The target is a universal stress protein from the archaeal class Methanomicrobia, and the sequence used here may be a single domain of it. The site combines a largely hydrophobic strand near the C-terminus with neighboring helices and loops that carry both nonpolar and charged side chains.

Target sequence: MTNSKLFEKILIATDGSEKNKSAVEEAVKIARACGSTVYAVYVMDESLMKSAVEVPIAENLYRRIRDEGEEAVNRVKESAQGVNLETFILSGRPARVITEFAEQKAVDLIVVGTQGKSGIERFLLGSVADEVIRNADCPVLAIKSRK

Starting design, a 94-residue minibinder: SPNFGIIVVLDPANAFLVPKLEAIRKGRNLDKYYPVVEVAKLMIRYFKGKLTLEEVLKKLRELGITKEDLKEVKKYFKKDPKYSKLLEELIKRV

Computed backbone of the complex, before any changes:
């Protein structure tokens, strides 16, 4: 594979779910073909952590969410052998964090799944993906897992 | 459990990518698609009000993107009147 200027920097937003696996696989295939640097990003959603009212419960929830993030980025790392990969576990509102990070890194392509971890499939396009598409300064490839 | 195949849902603003993914995954036509993506990025920023038309033109010239390149890029946006109209203006002025 030749290195190219096309898609020099790719952001993969991952939540670690099976529904996200197709997006990760597609991003890795593109990255290999283009010789891209890949930023694998997991965002700890602040709204999930604000529901805890007691310190021991909040600390346990934070640890579980962070462990999920570590597993999610490690799965990307395992599937992306031979790719120049950097992993990030970030905090905030997912779509905002994704689009701001992509801008900071001058990302050329954002790859997201169309559905999140919520398990609520109200639309063909999940709310995080929709917001990323609307706010990103670069192309966004939204990939739906096959039912 | 559902079958985890790839079904690519097009972002309306980026519809040009999906028909090219097969070629891109095989490492084909990468030099051909590079100016399409770079021009798309500038146009996205223009429509968001982050770049003026003059700033887009300046960046196109810095990238070495010619009238001929823009005419080729326009073929990928024929179905999007907003992008096609901007490309016509860029072709005139670059």
């Amino acid at each position: 594979m030749t290195n190219s200027k096309l898609f020099e920097k790719i952001l993969i937003a991952t939540d670690g779910s099976e529904k996200n696996k197709s997006a990760v696989e597609e991003a890795v295939k593109i990255a290999r073909a283009c010789g891209s640097t890949v930023y694998a990003v997991y965002v700890m959603d602040e709204s999930l952590m604000k529901s805890a009212v007691e310190v021991p419960i909040a600390e346990n929830l934070y640890r579980r969410i962070r462990d999920e993030g570590e597993e999610a980025v490690n799965r990307v790392k395992e599937s992306a052998q031979g790719v120049n990969l950097e992993t990030f576990i970030l905090s905030g509102r997912p779509a905002r964090v994704i689009t701001e990070f992509a801008e900071q890194k001058a990302v050329d392509l954002i790859v997201v799944g169309t559905q999140g971890k919520s398990g609520i499939e109200r639309f063909l396009l999940g709310s995080v993906a929709d917001e990323v598409i609307r706010n990103a300064d670069c192309p966004v490839l939204a990939i739906k897992s096959r039912k | 459990s559902p079958n985890f195949g790839i079904i690519v849902v097009l972002d309306p603003a980026n519809a040009f990518l999906v028909p090219k993914l097969e070629a891109i995954r095989k490492g084909r036509n990468l030099d051909k698609y590079y100016p399409v993506v770079e021009v798309a990025k500038l146009m996205i920023r223009y429509f968001k009000g982050k770049l003026t038309l003059e700033e887009v033109l300046k960046k196109l010239r810095e990238l070495g993107i010619t009238k001929e390149d823009l005419k080729e890029v326009k073929k990928y946006f024929k179905k999007d009147p907003k992008y096609s109209k901007l490309l016509e203006e860029l072709i005139k002025r670059v």

All structures and binding effects here are computed, not measured, and may be mistaken. Each mutant is built from the working design, the best one so far, and compared with it.

What does I6E do in the binder's N-terminal loop?

Predicted binding is stronger, and I6E enters the working design. Ile6 rests against target Ile143, whereas Glu6 makes a backbone-to-backbone hydrogen bond with target Lys144. Binder Val8 gains a similar bond to target Ala142, and binder Leu10 and Asn14 add packing. The benefit may come from better backbone pairing more than from the charge itself.

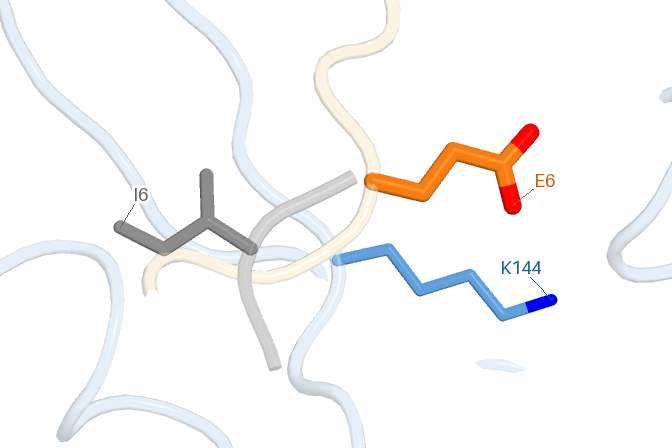
I6E beside target Lys144, with the old binder laid onto the new pose, the old side chain gray, the new one orange and the target blue. Each close-up shows one of several predicted models, with close polar atoms joined by dashes; the text counts only contacts that most of the models share.

How does F4H fare in the same loop?

The mutant is predicted to bind far more weakly and is set aside. Phe4 only grazes target Ser22, Glu26, Lys29 and Lys144, yet with the smaller, more polar histidine the binder cannot be placed reliably. Such light contacts do not explain so large a loss.

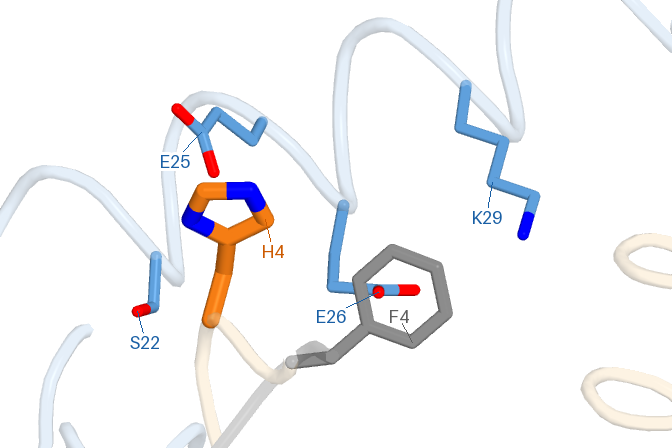
F4H with target Ser22, Glu25, Glu26 and Lys29.

What follows from L21V in the binder's first helix?

Predicted binding is much weaker, so Leu21 stays. Valine keeps leucine's contact with target Leu141 and also touches Glu26. The helix gains packing around target Leu109 and Pro139, but binder Ile24, Arg25 and Leu30 lose contact with target Leu6, Lys29 and Cys34, respectively. The shorter side chain may change how the helix sits in this design.

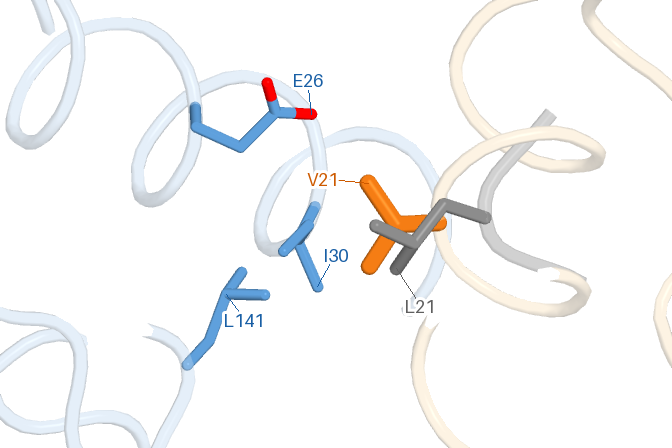
L21V with target Glu26, Ile30 and Leu141.

And I44E, in the second helix?

The calculation strongly disfavors it, and it is dropped. Ile44 lies against target Asp137 and Cys138, while the mutant has no dependable bound arrangement. A likely reason is that glutamate removes nonpolar packing and puts a negative charge beside the aspartate.

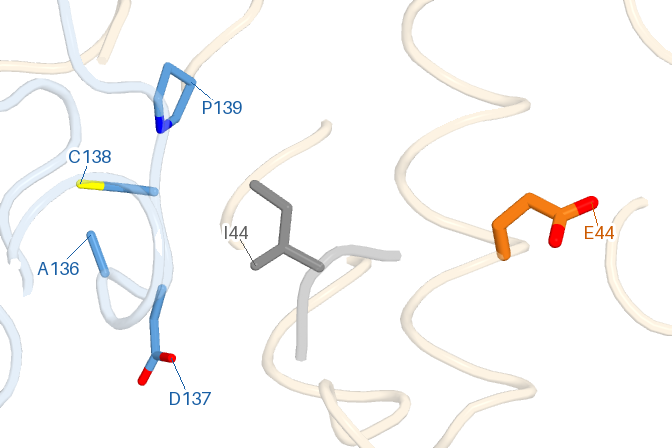
I44E laid onto the earlier design's pose, with target Ala136, Asp137, Cys138 and Pro139.

Does G5T, in the N-terminal loop, make a difference?

Predicted binding is about the same, and Gly5 is retained. Glycine makes only glancing contacts, mostly with the target's C-terminal stretch, while threonine forms a hydrogen bond to target Arg146. That bond may do little more than replace bonds to water.

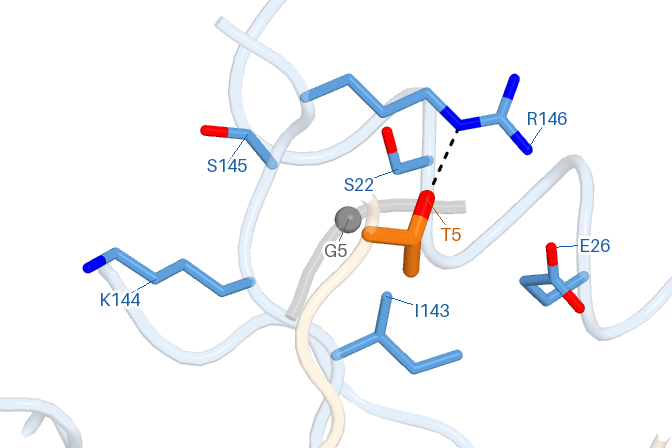
G5T with target Ser22, Glu26, Ile143, Lys144, Ser145 and Arg146.

What happens with K20I in the first helix?

This mutant is predicted to bind far more tightly and becomes the working design. Lys20 has no lasting partner, but isoleucine packs against target Phe7, plausibly extending the helix's hydrophobic face over the aromatic ring. Binder Val8, Phe16 and Leu17 also gain contacts with target Lys144, Pro139 and Leu109, respectively, although binder Asn14, Ile24 and Leu30 give up some packing.

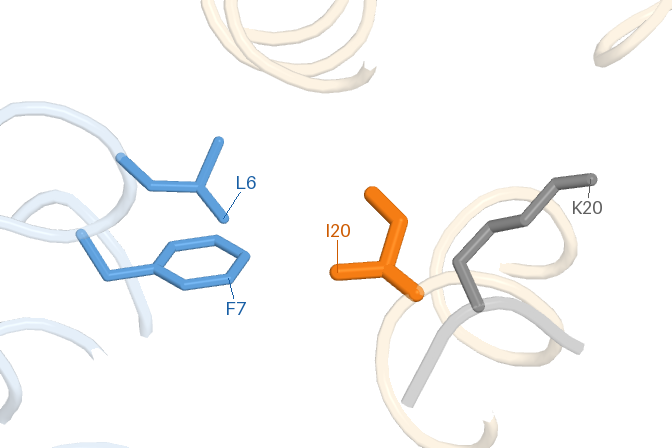
K20I with target Leu6 and Phe7.

How does the second helix respond to Y34R?

The calculation shows no clear preference, so Tyr34 stays. Tyrosine leans on target Lys5, while arginine merely brushes Ser4, Lys5 and Leu6 in that target loop. The ring's contact therefore seems to contribute little.

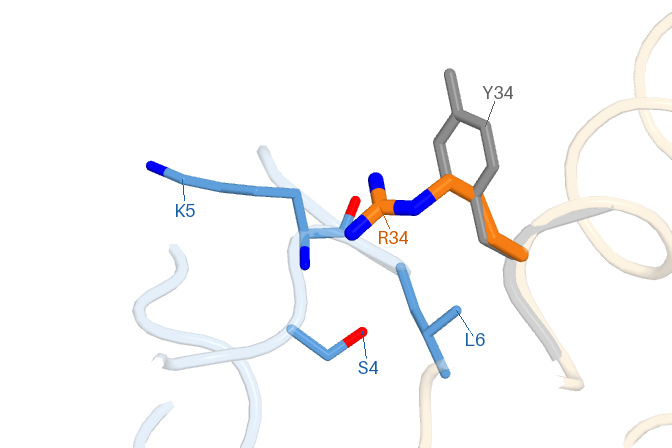
Y34R with target Ser4, Lys5 and Leu6.

What comes of F4H+L21V together?

The pair is predicted to improve binding, and both mutations are carried forward. His4 keeps phenylalanine's present contact with target Lys29 and adds a hydrogen bond from its backbone to target Arg146. Val21 stays on target Leu141 and trades target Ile30 for Glu26. Binder Ile7 and Leu10 lose some packing.

Each mutation alone is strongly disfavored in the earlier design with Lys20. Ile20 may anchor the helix well enough to accommodate them, or the two may depend on each other. These mutants cannot separate those explanations, and neither mutation can take the credit alone.

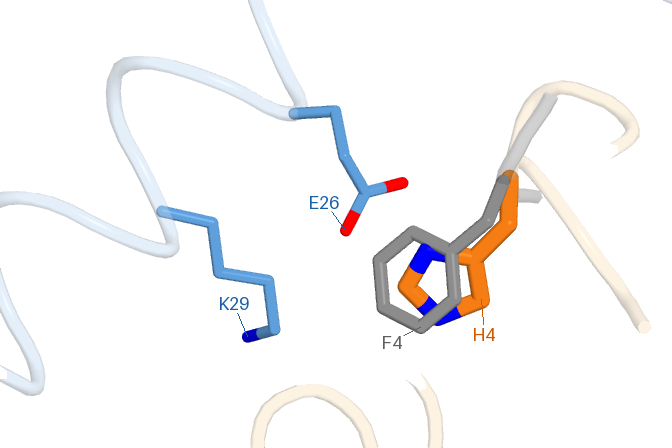
F4H with target Glu26 and Lys29.

Where does H4D+V37H lead?

Predicted binding is essentially unchanged, and neither is kept. In the binder's loop, Asp4 retains the backbone bond to target Arg146 and forms a salt bridge with Lys29, but sits near the target's negative Glu26. In the second helix, His37 keeps valine's contacts with target Leu6 and Phe7 and adds a hydrogen bond to the backbone of Asp108. Attraction and repulsion may offset each other.

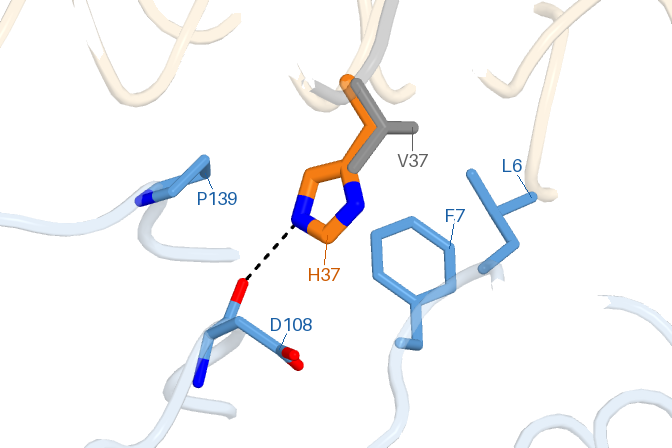
V37H with target Leu6, Phe7, Asp108 and Pro139.

What about Y33W+E38F, both in the second helix?

The mutant comes out level in the calculation and is not adopted. Trp33 rests on target Leu6 just as tyrosine does. Glu38 only skims that leucine, and Phe38 finds no consistent partner. Although binder Tyr34 picks up contacts with target Lys5 and Leu6, the new rings seem to cover little extra target surface.

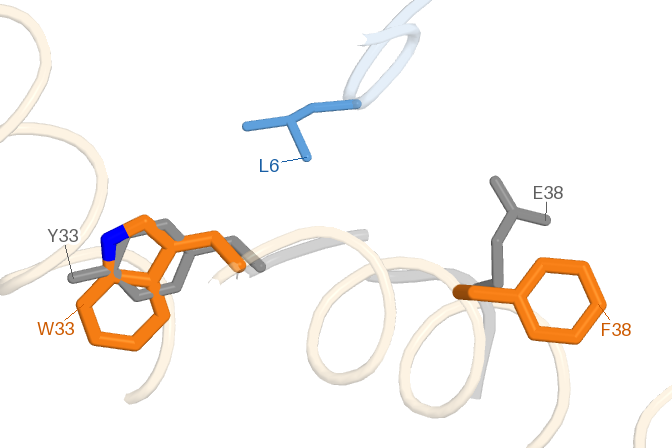
Y33W+E38F with target Leu6.

Does the charge reversal K79D matter?

It has no appreciable effect on predicted binding, and Lys79 remains. Neither side chain at this binder loop position holds a contact with the target, which probably explains the indifference to charge.

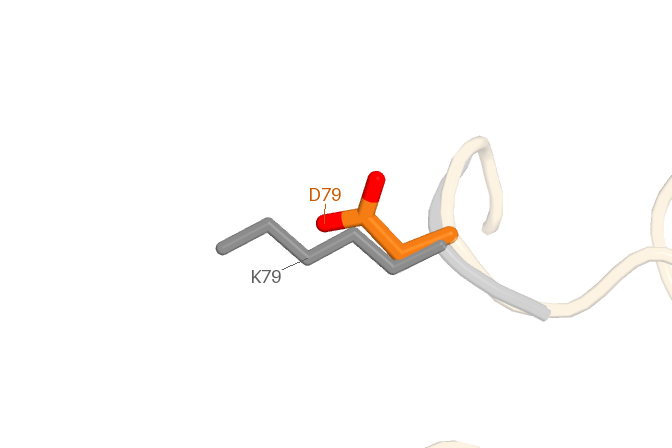
K79D, with no target residue close enough to be drawn.

How does V37W compare with the working design?

It is predicted to bind about as tightly, so Val37 stays. Tryptophan reaches beyond valine's partners, target Leu6 and Phe7, to Asp108 and Pro139. Other contacts appear too, but binder Leu30 and Tyr33 lose target Leu6, and binder Ile24 loses target Ala33. The bulky ring appears to redistribute packing without a net gain.

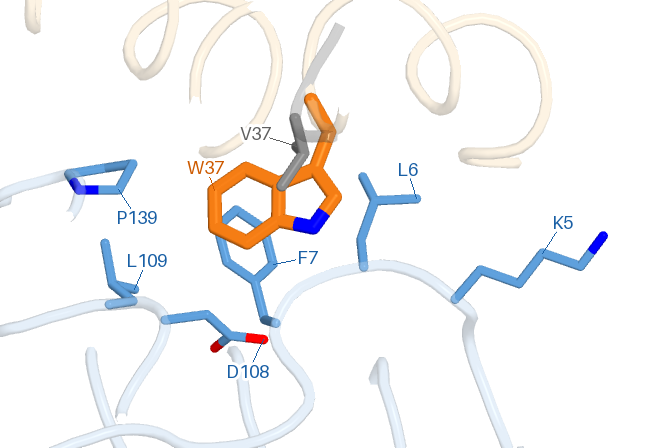
V37W with target Lys5, Leu6, Phe7, Asp108, Leu109 and Pro139.

What is the effect of I44M?

Predicted binding holds steady, and Ile44 is retained. Methionine keeps the contacts with target Cys138 and Pro139 but loses Asp137, while binder Lys48 gains target Asn135. Set beside I44E, this suggests that nonpolar character matters more here than exact shape.

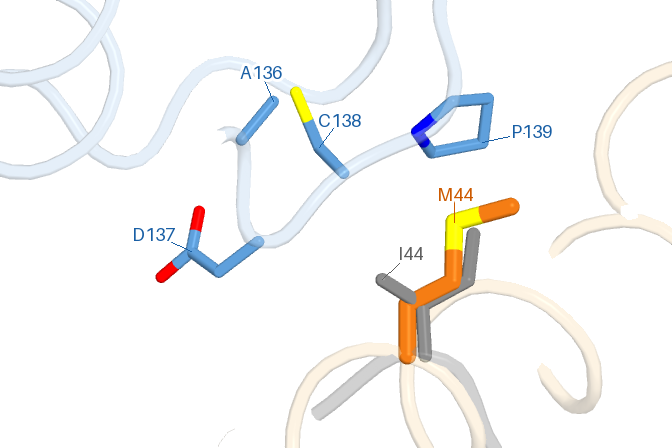
I44M with target Ala136, Asp137, Cys138 and Pro139.

And N29Y, in the loop between the first two helices?

The mutation is about neutral in the calculation and is left out. Asn29 has only a faint contact with target Met1, and tyrosine settles on nothing. The target's chain end may be too mobile to support a ring.

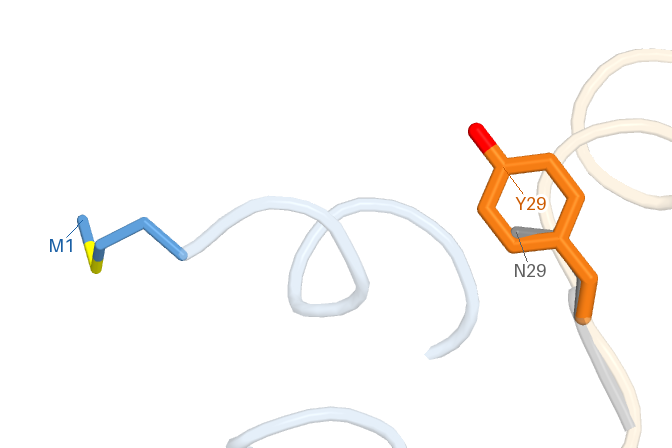
N29Y with target Met1.

What does V37H do on its own?

Predicted binding scarcely moves, and the working design keeps valine. Histidine again holds target Leu6 and Phe7 and bonds to the backbone of Asp108, and binder Ile24 gains target Phe7. The cost of shedding water from a polar ring may cancel these additions. The result also suggests that H4D is roughly neutral in the earlier pair.

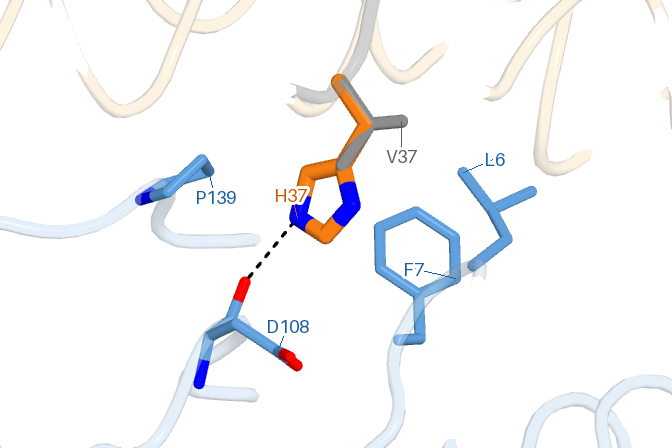
V37H with target Leu6, Phe7, Asp108 and Pro139.

How does D11L fare, in the loop before the first helix?

It is predicted neither to improve nor to impair binding, and Asp11 stays. Both side chains lie against target Ile133. Leucine would seem the better match, but it finds no additional partner. Nearby, binder Ile7 gains target Leu141 while binder Val8 loses target Lys144, perhaps an even trade.

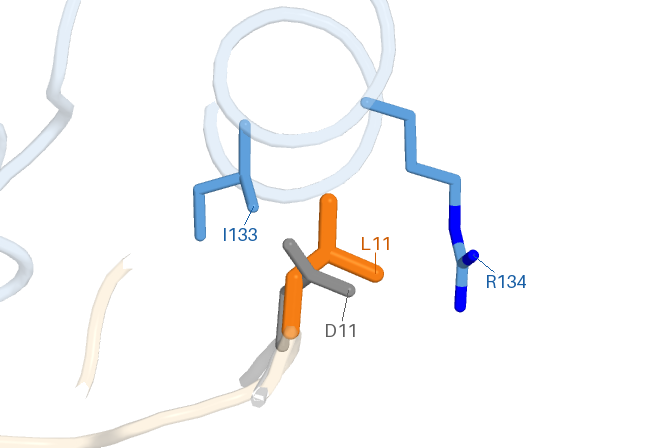
D11L with target Ile133 and Arg134.

What results from N14M+I44F, in the first and second helices?

Predicted binding is much as before, and the pair is not taken up. Met14 gives up asparagine's hydrogen bond to the backbone of target Val140, while still touching that residue and reaching target Ile133 and Pro139. Phe44 keeps target Cys138 and Pro139 but loses Asp137. New packing may balance what is lost, though the two effects cannot be separated.

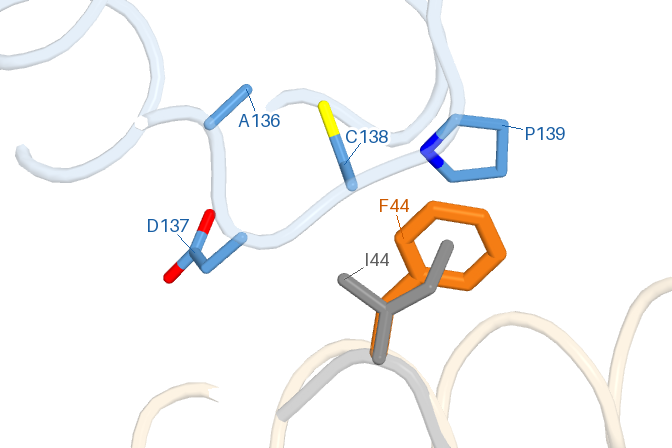
I44F with target Ala136, Asp137, Cys138 and Pro139.

Which design is best overall?

It is the one carrying F4H+I6E+K20I+L21V, which is predicted to bind far more tightly than the start and has a confidently modelled interface.

Its sequence: SPNHGEIVVLDPANAFLVPIVEAIRKGRNLDKYYPVVEVAKLMIRYFKGKLTLEEVLKKLRELGITKEDLKEVKKYFKKDPKYSKLLEELIKRV

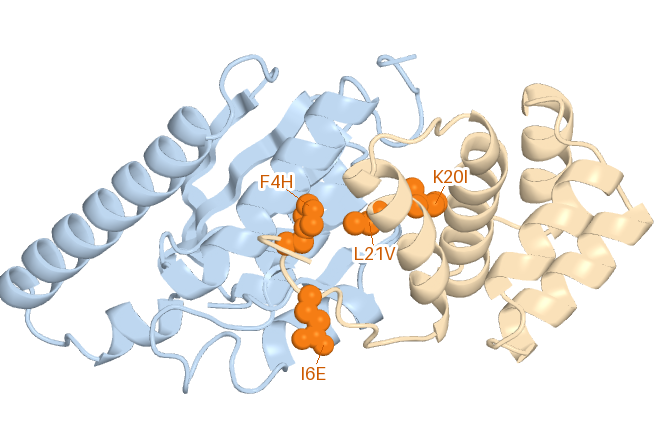
The final complex, with the target pale blue, the binder pale orange and the side chains that differ from the start as orange spheres.

What does this target want from a binder?

The predictions favor an N-terminal loop that pairs backbone to backbone with the target, through binder Glu6 and Val8 on target Lys144 and Ala142. They also favor a nonpolar face on the first helix, where Phe16, Leu17, Val21 and Ile24 cover target Phe7, Ile30, Ala33, Leu109, Pro139 and Leu141. Isoleucine is strongly preferred to lysine at binder position 20, although its contact with target Phe7 is not a steady feature of the final model. His4 and Val21 are favored as a pair with Ile20 present, but disfavored singly with Lys20.

On the second helix, the models suit a nonpolar residue at position 44, against target Cys138 and Pro139, and valine suffices at position 37, against target Leu6 and Phe7. Around this core, binder Arg25, Lys41, Arg45 and Lys50 form salt bridges with target Glu26, Asp108, Asp137 and Glu103, respectively, though no mutant tests them directly.

The predictions argue against glutamate at binder position 44, next to target Asp137. They offer no clear reward for larger rings near the target's N-terminal loop, or for extra hydrogen bonds from binder positions 5 and 37.